# Reviewing a nanobody interface on an alpha-L-rhamnosidase domain

This site combines charged side chains with an exposed stretch of backbone. Arginines project from a pair of strand positions and a neighbouring loop, and that loop is rich in proline and glycine. A binder has to accommodate the positive charges, cover the nonpolar rings and arginine stems, and replace any hydrogen bonds to water that it displaces.

The target is an alpha-L-rhamnosidase C-terminal domain-containing protein from Actinomycetes, and the sequence may represent just one domain. The binder is a nanobody (VHH). All structures and all shifts in binding described here are computed, and none has been checked by experiment.

Target sequence: MILAQIEEWFHSGLAGIRAGSVAYRSLVVQPKVVGDLTHVKGSYRTPQGMARTEWTRGDGRFRLTVTVPTNTTAEVRVPTLGGRPGPTPDRATFTGVDGGYAVYRVPSGMYTFSTSTR

Starting nanobody: DVQLVESGGGLVQPGGSLRLSCAASGDISSISTRGWYRQAPGKQRELVATIDNKGNPFYADSVKGRFTISRDNAKNTVYLQMNSLRPEDTAVYYCNAEDSRNIYSGKDYWGQGTLVTVSS

The two are predicted to dock like this:
């Protein structure tokens, strides 16, 4: 399906948004920090609304903002980049560390995560 | 202003244990992530362990399984239990605290450090 192929391209892209379940009621957000990129934005329209990610890095910090549509949950995988994870956002649940990612589960809302490498 | 005071450093034989303490005082209402760093002579300061505002720990690979970070919110104190110590753990250990309002500005508070020597 053409739309599914476009979604796979955005899913595998630097913003890292993908479906965790049918109809995107569950999302997985796993940004890929590659090369010298310092800023990436991504978005995807789901049946529940717009899912968005934006990440930046520089001066020893990585910051990831995630927008999760209404009636949607997300698993957010925050790159540790060899540094310390920042504080757990309100309403987020830390579920562990997996392969260089700090892993969180969040309900609908907007959340900011960070990592400090300084 | 926030003040951090470390204690518990000292001389220990390889395989031994030490417990470090870091008490926080002052304007601590916005402090969130607390942690321990260390610096050996001639090396850059490196992360050892952190504990966030909800008690979730994070460890550097070099200390995972040997060190345990914990906090006592009633005493505003963070602890580092160091077991199975090795000569390469010899360093000055610094307590760190991050201001949650300064996540965007990068403001951190540091203690003055406590020396840990692991001598074979």
């Amino acid at each position: 399906m053409i739309l599914a192929q476009i979604e796979e391209w955005f899913h595998s892209g630097l913003a890292g948004i993908r479906a965790g379940s049918v109809a995107y009621r569950s999302l997985v957000v796993q940004p890929k920090v590659v090369g010298d990129l310092t800023h990436v934005k991504g978005s995807y329209r789901t049946p529940q609304g717009m899912a968005r990610t934006e990440w930046t890095r520089g001066d020893g910090r990585f910051r990831l903002t995630v927008t999760v549509p209404t009636n949607t949950t997300a698993e957010v995988r925050v790159p540790t980049l060899g540094g310390r994870p920042g504080p757990t956002p309100d309403r987020a649940t830390f579920t562990g560390v997996d392969g260089g990612y700090a892993v969180y589960r969040v309900p609908s809302g907007m959340y900011t995560f960070s990592t400090s490498t300084r | 202003d926030v003040q951090l005071v470390e204690s518990g450093g000292g001389l220990v034989q390889p395989g031994g244990s030490l417990r470090l303490s870091c008490a926080a005082s002052g304007d601590i209402s916005s402090i969130s992530t607390r942690g321990w760093y260390r610096q050996a002579p001639g090396k850059q300061r490196e992360l050892v362990a952190t504990i966030d505002n909800k008690g979730n720990p994070f460890y550097a690979d070099s200390v995972k399984g040997r060190f345990t970070i914990s906090r006592d919110n009633a005493k505003n104190t963070v602890y580092l239990q160091m077991n199975s110590l090795r000569p390469e753990d010899t360093a000055v250990y610094y307590c760190n605290a991050e201001d949650s309002r300064n996540i965007y500005s990068g403001k951190d508070y540091w203690g003055q450090g406590t020396l840990v020597t692991v001598s074979s």

Residues are numbered sequentially along each chain, without an antibody numbering scheme. Replacements are always in the binder, and each candidate is built on and compared with the incumbent, the best design up to that point.

In the starting model, binder Tyr37, Leu47, Thr50, Asn96, Glu98 and Asp108 surround target Arg84. CDR2 runs along the target loop around Thr88, while CDR3 reaches target Arg61, Arg63 and Arg118.

## Around target Pro87 and Thr88

The first candidate, D52K, is predicted to be harmful. Binder Asp52 accepts a hydrogen bond from target Thr88, and with lysine the complex has no dependable pose. Lysine is longer, cannot accept that bond and brings positive charge to an arginine-rich surface, any of which could explain the result. The starting design remains the incumbent.

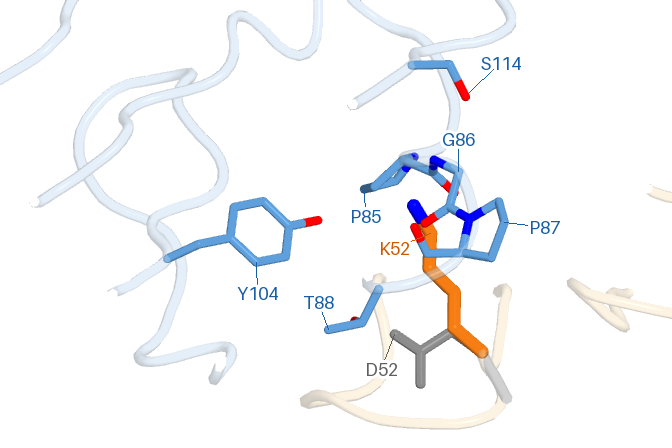
D52K laid onto the earlier pose near target Pro87 and Thr88, with the old side chain gray, the new one orange and target residues blue. Here and below, any dashes link polar atoms that lie close in one sampled model; a bond that most other predictions lack is treated as absent in the text.

N53F/I103T is expected to reduce affinity. Binder Asn53 hydrogen-bonds to the backbone of target Thr88, which a phenyl ring cannot do, while binder Ile103 only grazes target Arg61, Pro87 and Ser114. The new placement is uncertain. The missing hydrogen bond is a plausible cause, though the replacements are not tested apart.

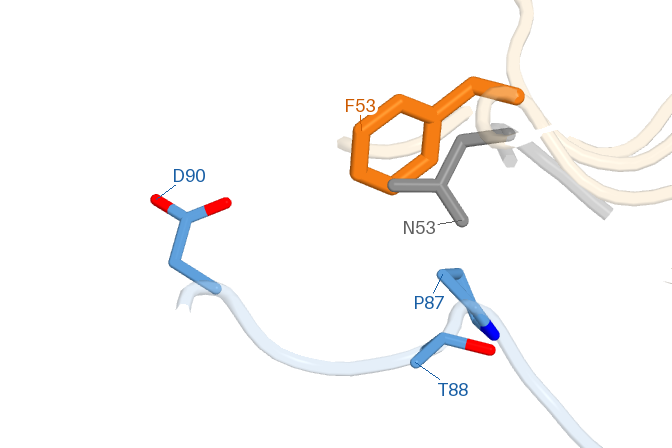
N53F beside target Pro87, Thr88 and Asp90.

For S32D/D52G, the prediction is a loss of affinity. Glycine removes the side chain that bonds to target Thr88, and aspartate puts a charge where binder Ser32 brushes the nonpolar ring of target Pro87. No reliable complex emerges, so a carboxylate at 32 apparently does not substitute for one at 52.

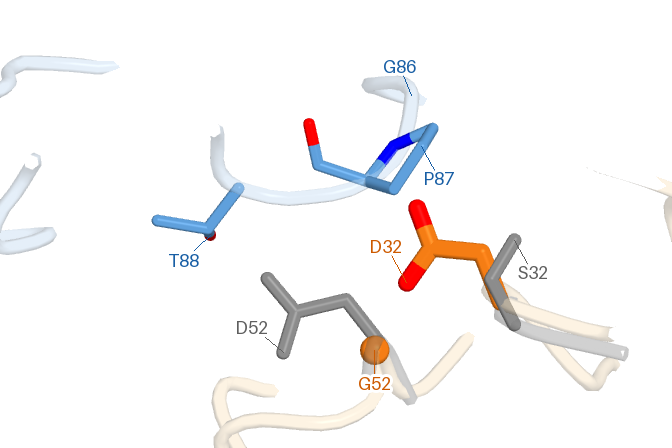
S32D/D52G laid onto the earlier pose beside target Gly86, Pro87 and Thr88.

S32Y/E98Y is predicted to be harmful. Binder Glu98 forms salt bridges with target Arg61 and Arg84, and a neutral tyrosine cannot balance their charges. The other tyrosine adds considerable bulk near target Pro87. Either could account for the poorly defined pose, and the pair is set aside.

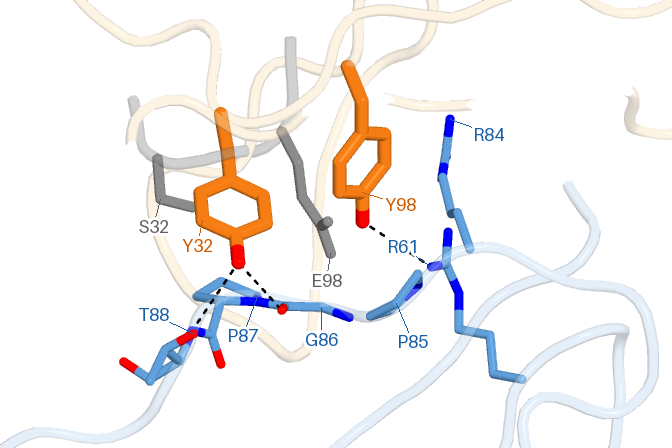
S32Y/E98Y among target Arg61, Arg84 and Pro87.

## CDR3 beside target Arg61

G106V is expected to enhance affinity, and it becomes the incumbent. The backbone of binder Gly106 hydrogen-bonds to target Arg118, whereas Val106 rests against target Arg61. Binder Ile103 also settles onto target Arg63. In exchange, binder Asn96 and Asp108 lose their polar links to target Arg84, and binder Phe58 leaves target Thr80.

An arginine offers a hydrocarbon stem as well as a charged tip. Covering such surface, perhaps with a less flexible CDR3, seems to outweigh the lost polar contacts.

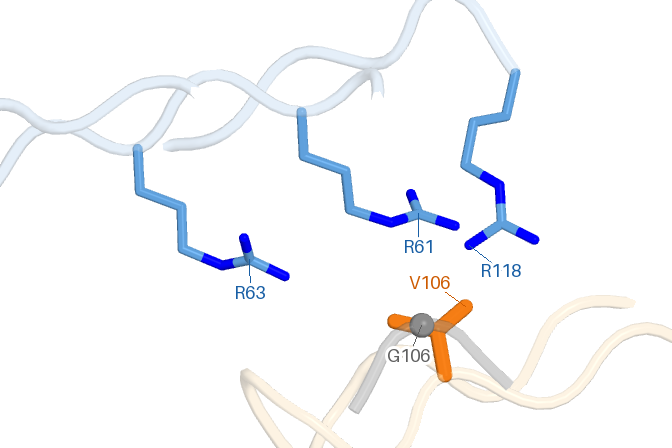
G106V with target Arg61, Arg63 and Arg118.

## The surfaces flanking target Arg84

F58L/S100P is predicted to be very harmful. In the incumbent, binder Phe58 lies across target Arg84, Pro85 and Val97, and binder Ser100 just skims target Pro87. Leucine keeps the hydrophobic character but lacks the broad, flat ring, while proline restricts the CDR3 backbone. The pose becomes unreliable, and either change may be responsible.

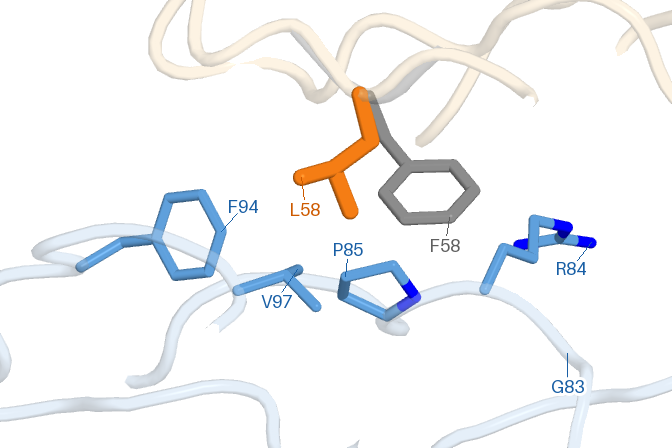
F58L laid onto the earlier pose by target Arg84, Pro85 and Val97.

A large drop in affinity is expected from N53S/E98Q. Glutamine keeps the shape of binder Glu98 but not the charge that pairs with target Arg61 and Arg84. Serine is shorter than binder Asn53, which touches target Pro87 and bonds to the Thr88 backbone. The model finds no convincing arrangement, suggesting that polarity alone is not enough at one or both positions.

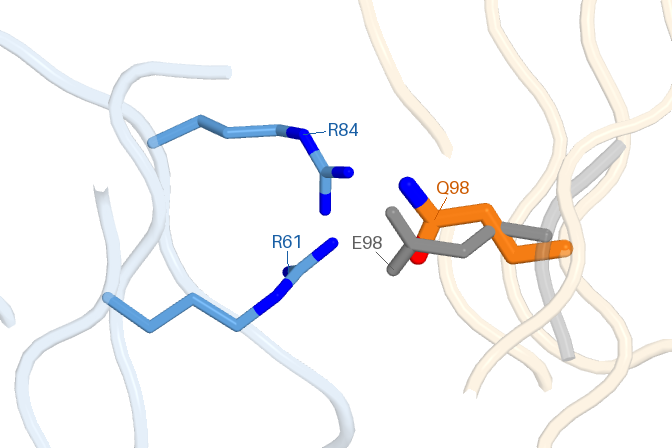
E98Q laid onto the earlier pose with target Arg61 and Arg84.

N56Y/E98Y is expected to reduce affinity sharply. Binder Asn56 hydrogen-bonds to target Thr88 while lying against Phe94. Tyrosine might in principle pair with that aromatic ring, but it is much larger, and this candidate also removes the charge at binder position 98. With the docking unresolved, the effect of Tyr56 itself is unknown.

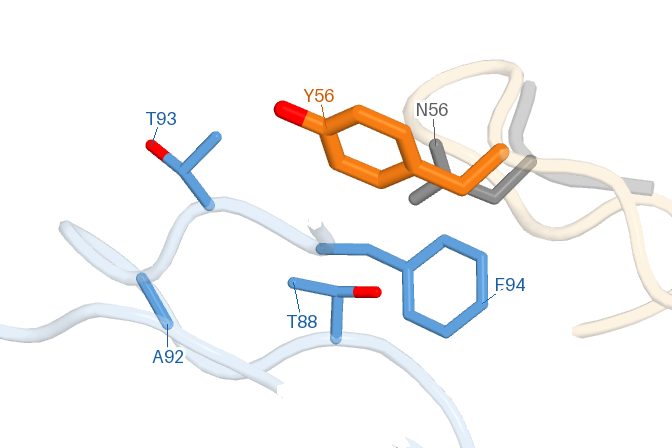
N56Y near target Thr88, Ala92 and Phe94.

With S32R/F58H, the predicted harm is severe. Binder Ser32 now sits against target Pro87, and arginine would bring a long cation to that spot. Histidine keeps a ring at binder position 58, but a smaller and more polar one, probably less suited to target Pro85 and Val97. No trustworthy pose is available to separate these explanations.

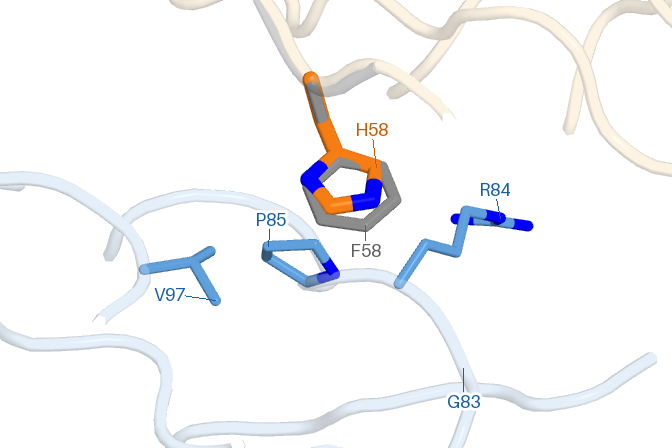
F58H laid onto the earlier pose near target Arg84, Pro85 and Val97.

F58L/V106D is predicted to be strongly harmful, and the G106V design stays in place. Aspartate beside target Arg61 looks attractive electrostatically, but it gives up the nonpolar surface of binder Val106 and is costly to strip of water. The ring over target Arg84, Pro85 and Val97 is removed too. The complex is ill defined, as in the earlier candidate carrying F58L, so the aspartate cannot be judged alone.

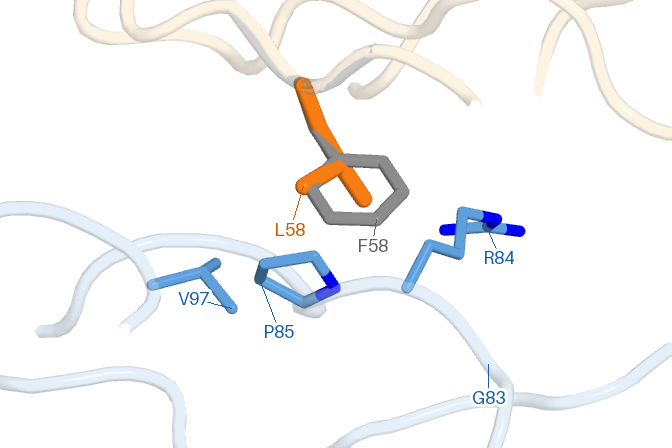
F58L laid onto the earlier pose with target Gly83, Arg84, Pro85 and Val97.

## Target Arg63 and the proline loop

T33S/I103R is expected to weaken binding greatly. Binder Ile103 leans on target Arg63 and hydrogen-bonds to it through its own backbone, so arginine here would bring like charges together. Binder Thr33 makes only glancing contact with target Arg84 and Pro87, yet losing its methyl group could affect the nanobody's local shape. The resulting pose is too uncertain to say which matters.

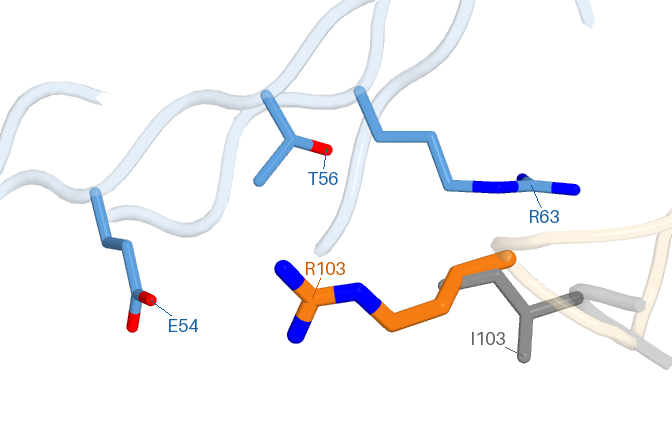
I103R near target Glu54, Thr56 and Arg63.

The prediction for D52Y/N53Q is a steep fall in affinity. Binder Asp52 bonds to both the side chain and the backbone of target Thr88, and binder Asn53 also engages that backbone. Both replacements can form hydrogen bonds, but they carry their polar groups farther out. The absence of a credible pose suggests that this loop needs partners of the right length.

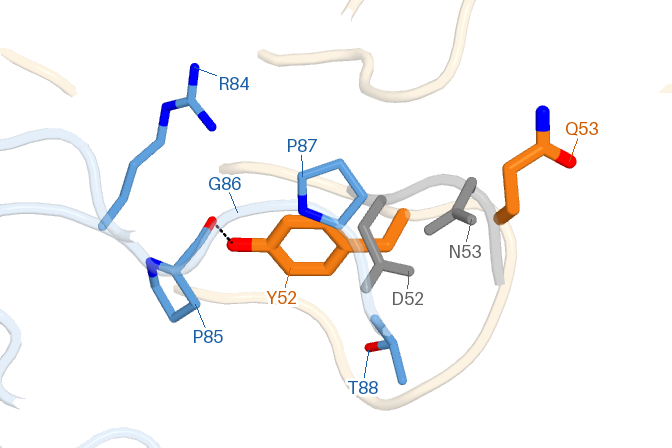
D52Y/N53Q along the target loop from Arg84 to Thr88.

T50W/N53L is predicted to be highly harmful. Binder Thr50 lies against target Arg84. Tryptophan can stack on arginine, but it may be too bulky for a spot already bordered by binder Leu47 and Phe58. Leucine, meanwhile, lacks the amide of binder Asn53 that can bond to the target backbone. Neither new side chain can be placed with confidence.

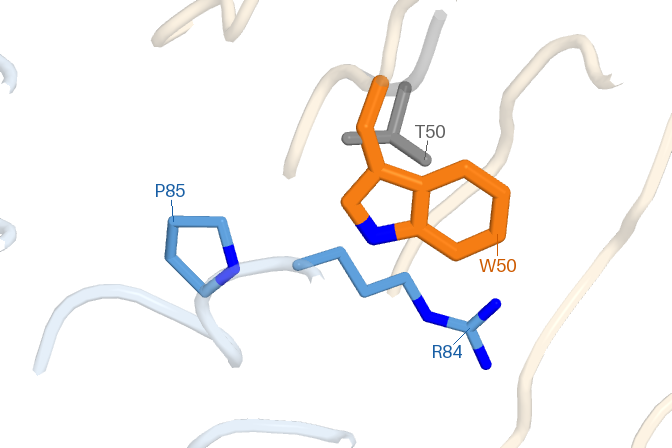
T50W beside target Arg84 and Pro85.

N53M/N56A is expected to reduce affinity by a wide margin. Both binder asparagines hydrogen-bond to target Thr88, and neither replacement offers an equivalent group. Alanine also has less surface to present to target Phe94. The model does not settle on a complex, which is consistent with a need for polar partners along this loop.

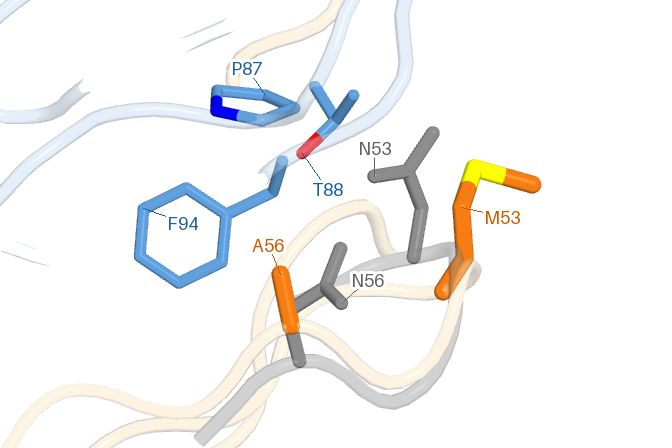
N53M/N56A with target Pro87, Thr88 and Phe94.

## Across the interface, from CDR3 to CDR1

T50V/I103L is predicted to be helpful and is carried forward as the incumbent. Binder Val50, similar in shape to threonine, stays against target Arg84. Binder Leu103 keeps the packing and backbone hydrogen bond with target Arg63, and it also fits against target Arg61 and Ser114. Elsewhere, binder Tyr104 gains a hydrogen bond to target Thr56 and binder Thr33 closes onto target Pro87, while binder Tyr37 loses its bond to target Arg84.

Leucine branches farther from the backbone than isoleucine, which may let it cover the strands more fully. The valine could contribute as well, since the replacements arrive together.

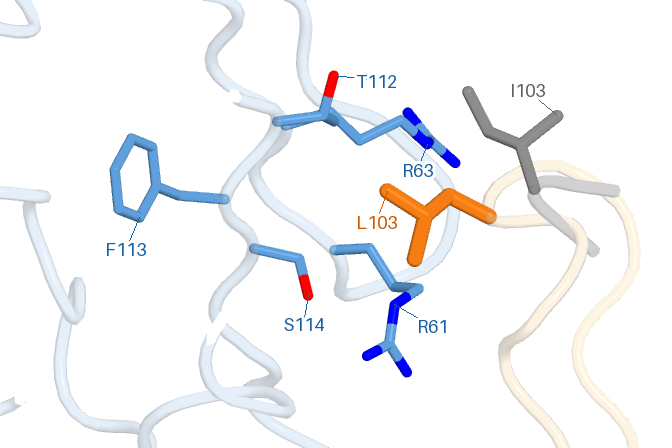
I103L with target Arg61, Arg63 and Ser114.

T33I is expected to reduce affinity drastically. Binder Thr33 is in contact with target Pro87, so a larger hydrophobic group might seem a natural fit, yet no dependable pose results. This replacement stands alone, so the effect belongs to position 33. The extra bulk or the missing hydroxyl may be the reason.

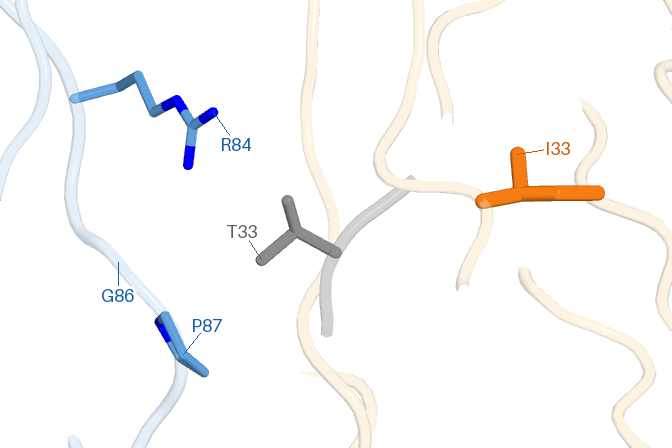
T33I laid onto the earlier pose near target Arg84, Gly86 and Pro87.

Considerable harm is predicted for S32L/D52I. Binder Ser32 and Asp52 both lie against target Pro87, whose ring could suit hydrocarbon neighbours. However, isoleucine cannot keep the aspartate's hydrogen bonds to target Thr88, and leucine may crowd the loop. The placement is again doubtful, as with every other replacement of Asp52.

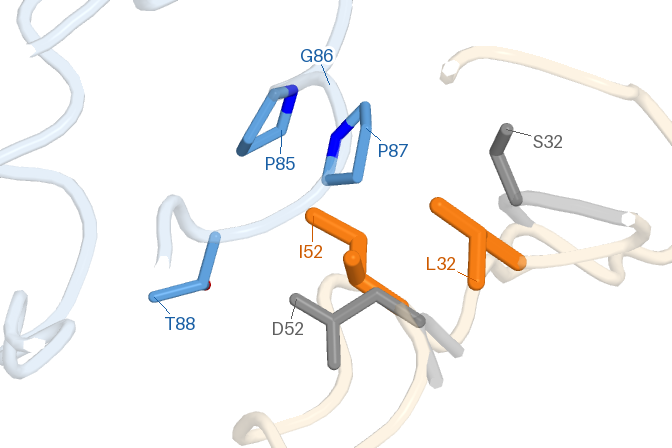
S32L/D52I laid onto the earlier pose along target Pro85 to Thr88.

S32T/V50Q is expected to enhance affinity and takes over as the incumbent. Binder Thr32 maintains the contact with target Pro87. Binder Gln50 still lies against target Arg84, but unlike valine it also hydrogen-bonds to that arginine and to the backbone of target Pro85. Binder Tyr37 recovers its bond to target Arg84. Binder Lys54 trades a hydrogen bond to the target Pro89 backbone for packing and a salt bridge with target Asp90, and binder Thr33 eases away from target Pro87.

Glutamine's slim stem and amide tip appear well matched to an arginine next to exposed backbone. That is the more visible change, but Thr32 may share the credit.

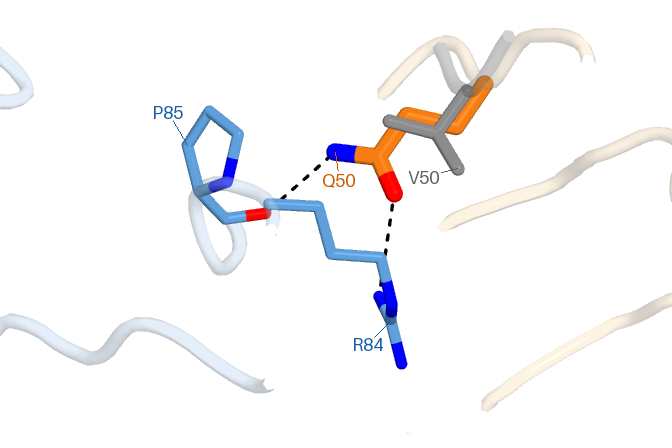
V50Q with target Arg84 and Pro85.

On this incumbent, T33I is predicted to be very harmful. Binder Thr33 now hardly reaches target Pro87, yet isoleucine once more leaves the complex without a reliable pose. Such a marginal contact does not explain so large an effect. Threonine may instead help to shape CDR1, or occupy a space that admits nothing bigger.

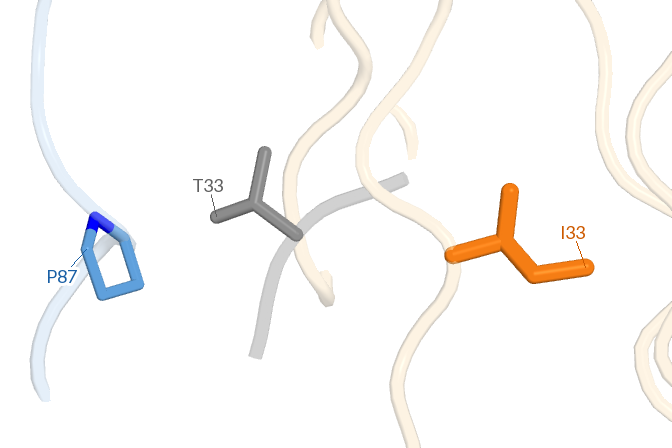
T33I laid onto the earlier pose beside target Pro87.

## The assembled interface

The best design is the S32T/V50Q candidate, which differs from the start by S32T/T50Q/I103L/G106V. It is predicted to bind far better than the starting nanobody, and its interface is modelled with confidence.

Resulting nanobody: DVQLVESGGGLVQPGGSLRLSCAASGDISSITTRGWYRQAPGKQRELVAQIDNKGNPFYADSVKGRFTISRDNAKNTVYLQMNSLRPEDTAVYYCNAEDSRNLYSVKDYWGQGTLVTVSS

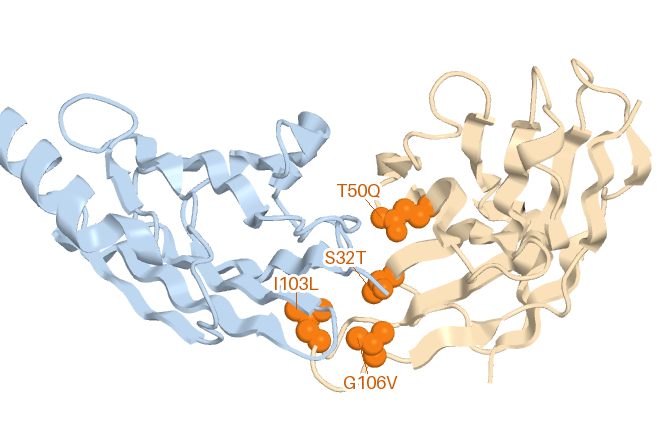
The whole complex, with the target pale blue, the binder pale orange and the side chains that differ from the start as orange spheres.

## What this target asks of a binder

At target Arg84, the predictions favor a mixture of packing and polar contacts. Binder Leu47 and Phe58 supply nonpolar surface, with the aromatic ring extending over target Pro85 and Val97. Binder Tyr37 and Gln50 supply hydrogen bonds, and Glu98 provides a negative charge shared between target Arg84 and Arg61.

Along the target loop from Pro87 to Asp90, they favor compact polar side chains. Binder Asp52 and Asn56 engage target Thr88, a small residue at 32 meets target Pro87, and Lys54 pairs with target Asp90. Binder Thr33 is worth keeping despite its slight contact. So is Asn53, which is not among the main contacts of the best design but is replaced only in candidates that fare worse.

On the target strands, they favor moderate hydrophobic groups against the arginines: binder Val106 on target Arg61, and Leu103 on target Arg63 and Ser114. Binder Tyr104 adds cover for target Arg63 and a hydrogen bond to target Thr56.

The clearest replacements to avoid are lysine at binder position 52 and isoleucine at 33, each tested alone. Paired replacements also argue, less directly, against neutralizing Glu98, replacing the ring of Phe58, adding charge at 103 or 106, and placing large side chains at 32 or tryptophan at 50.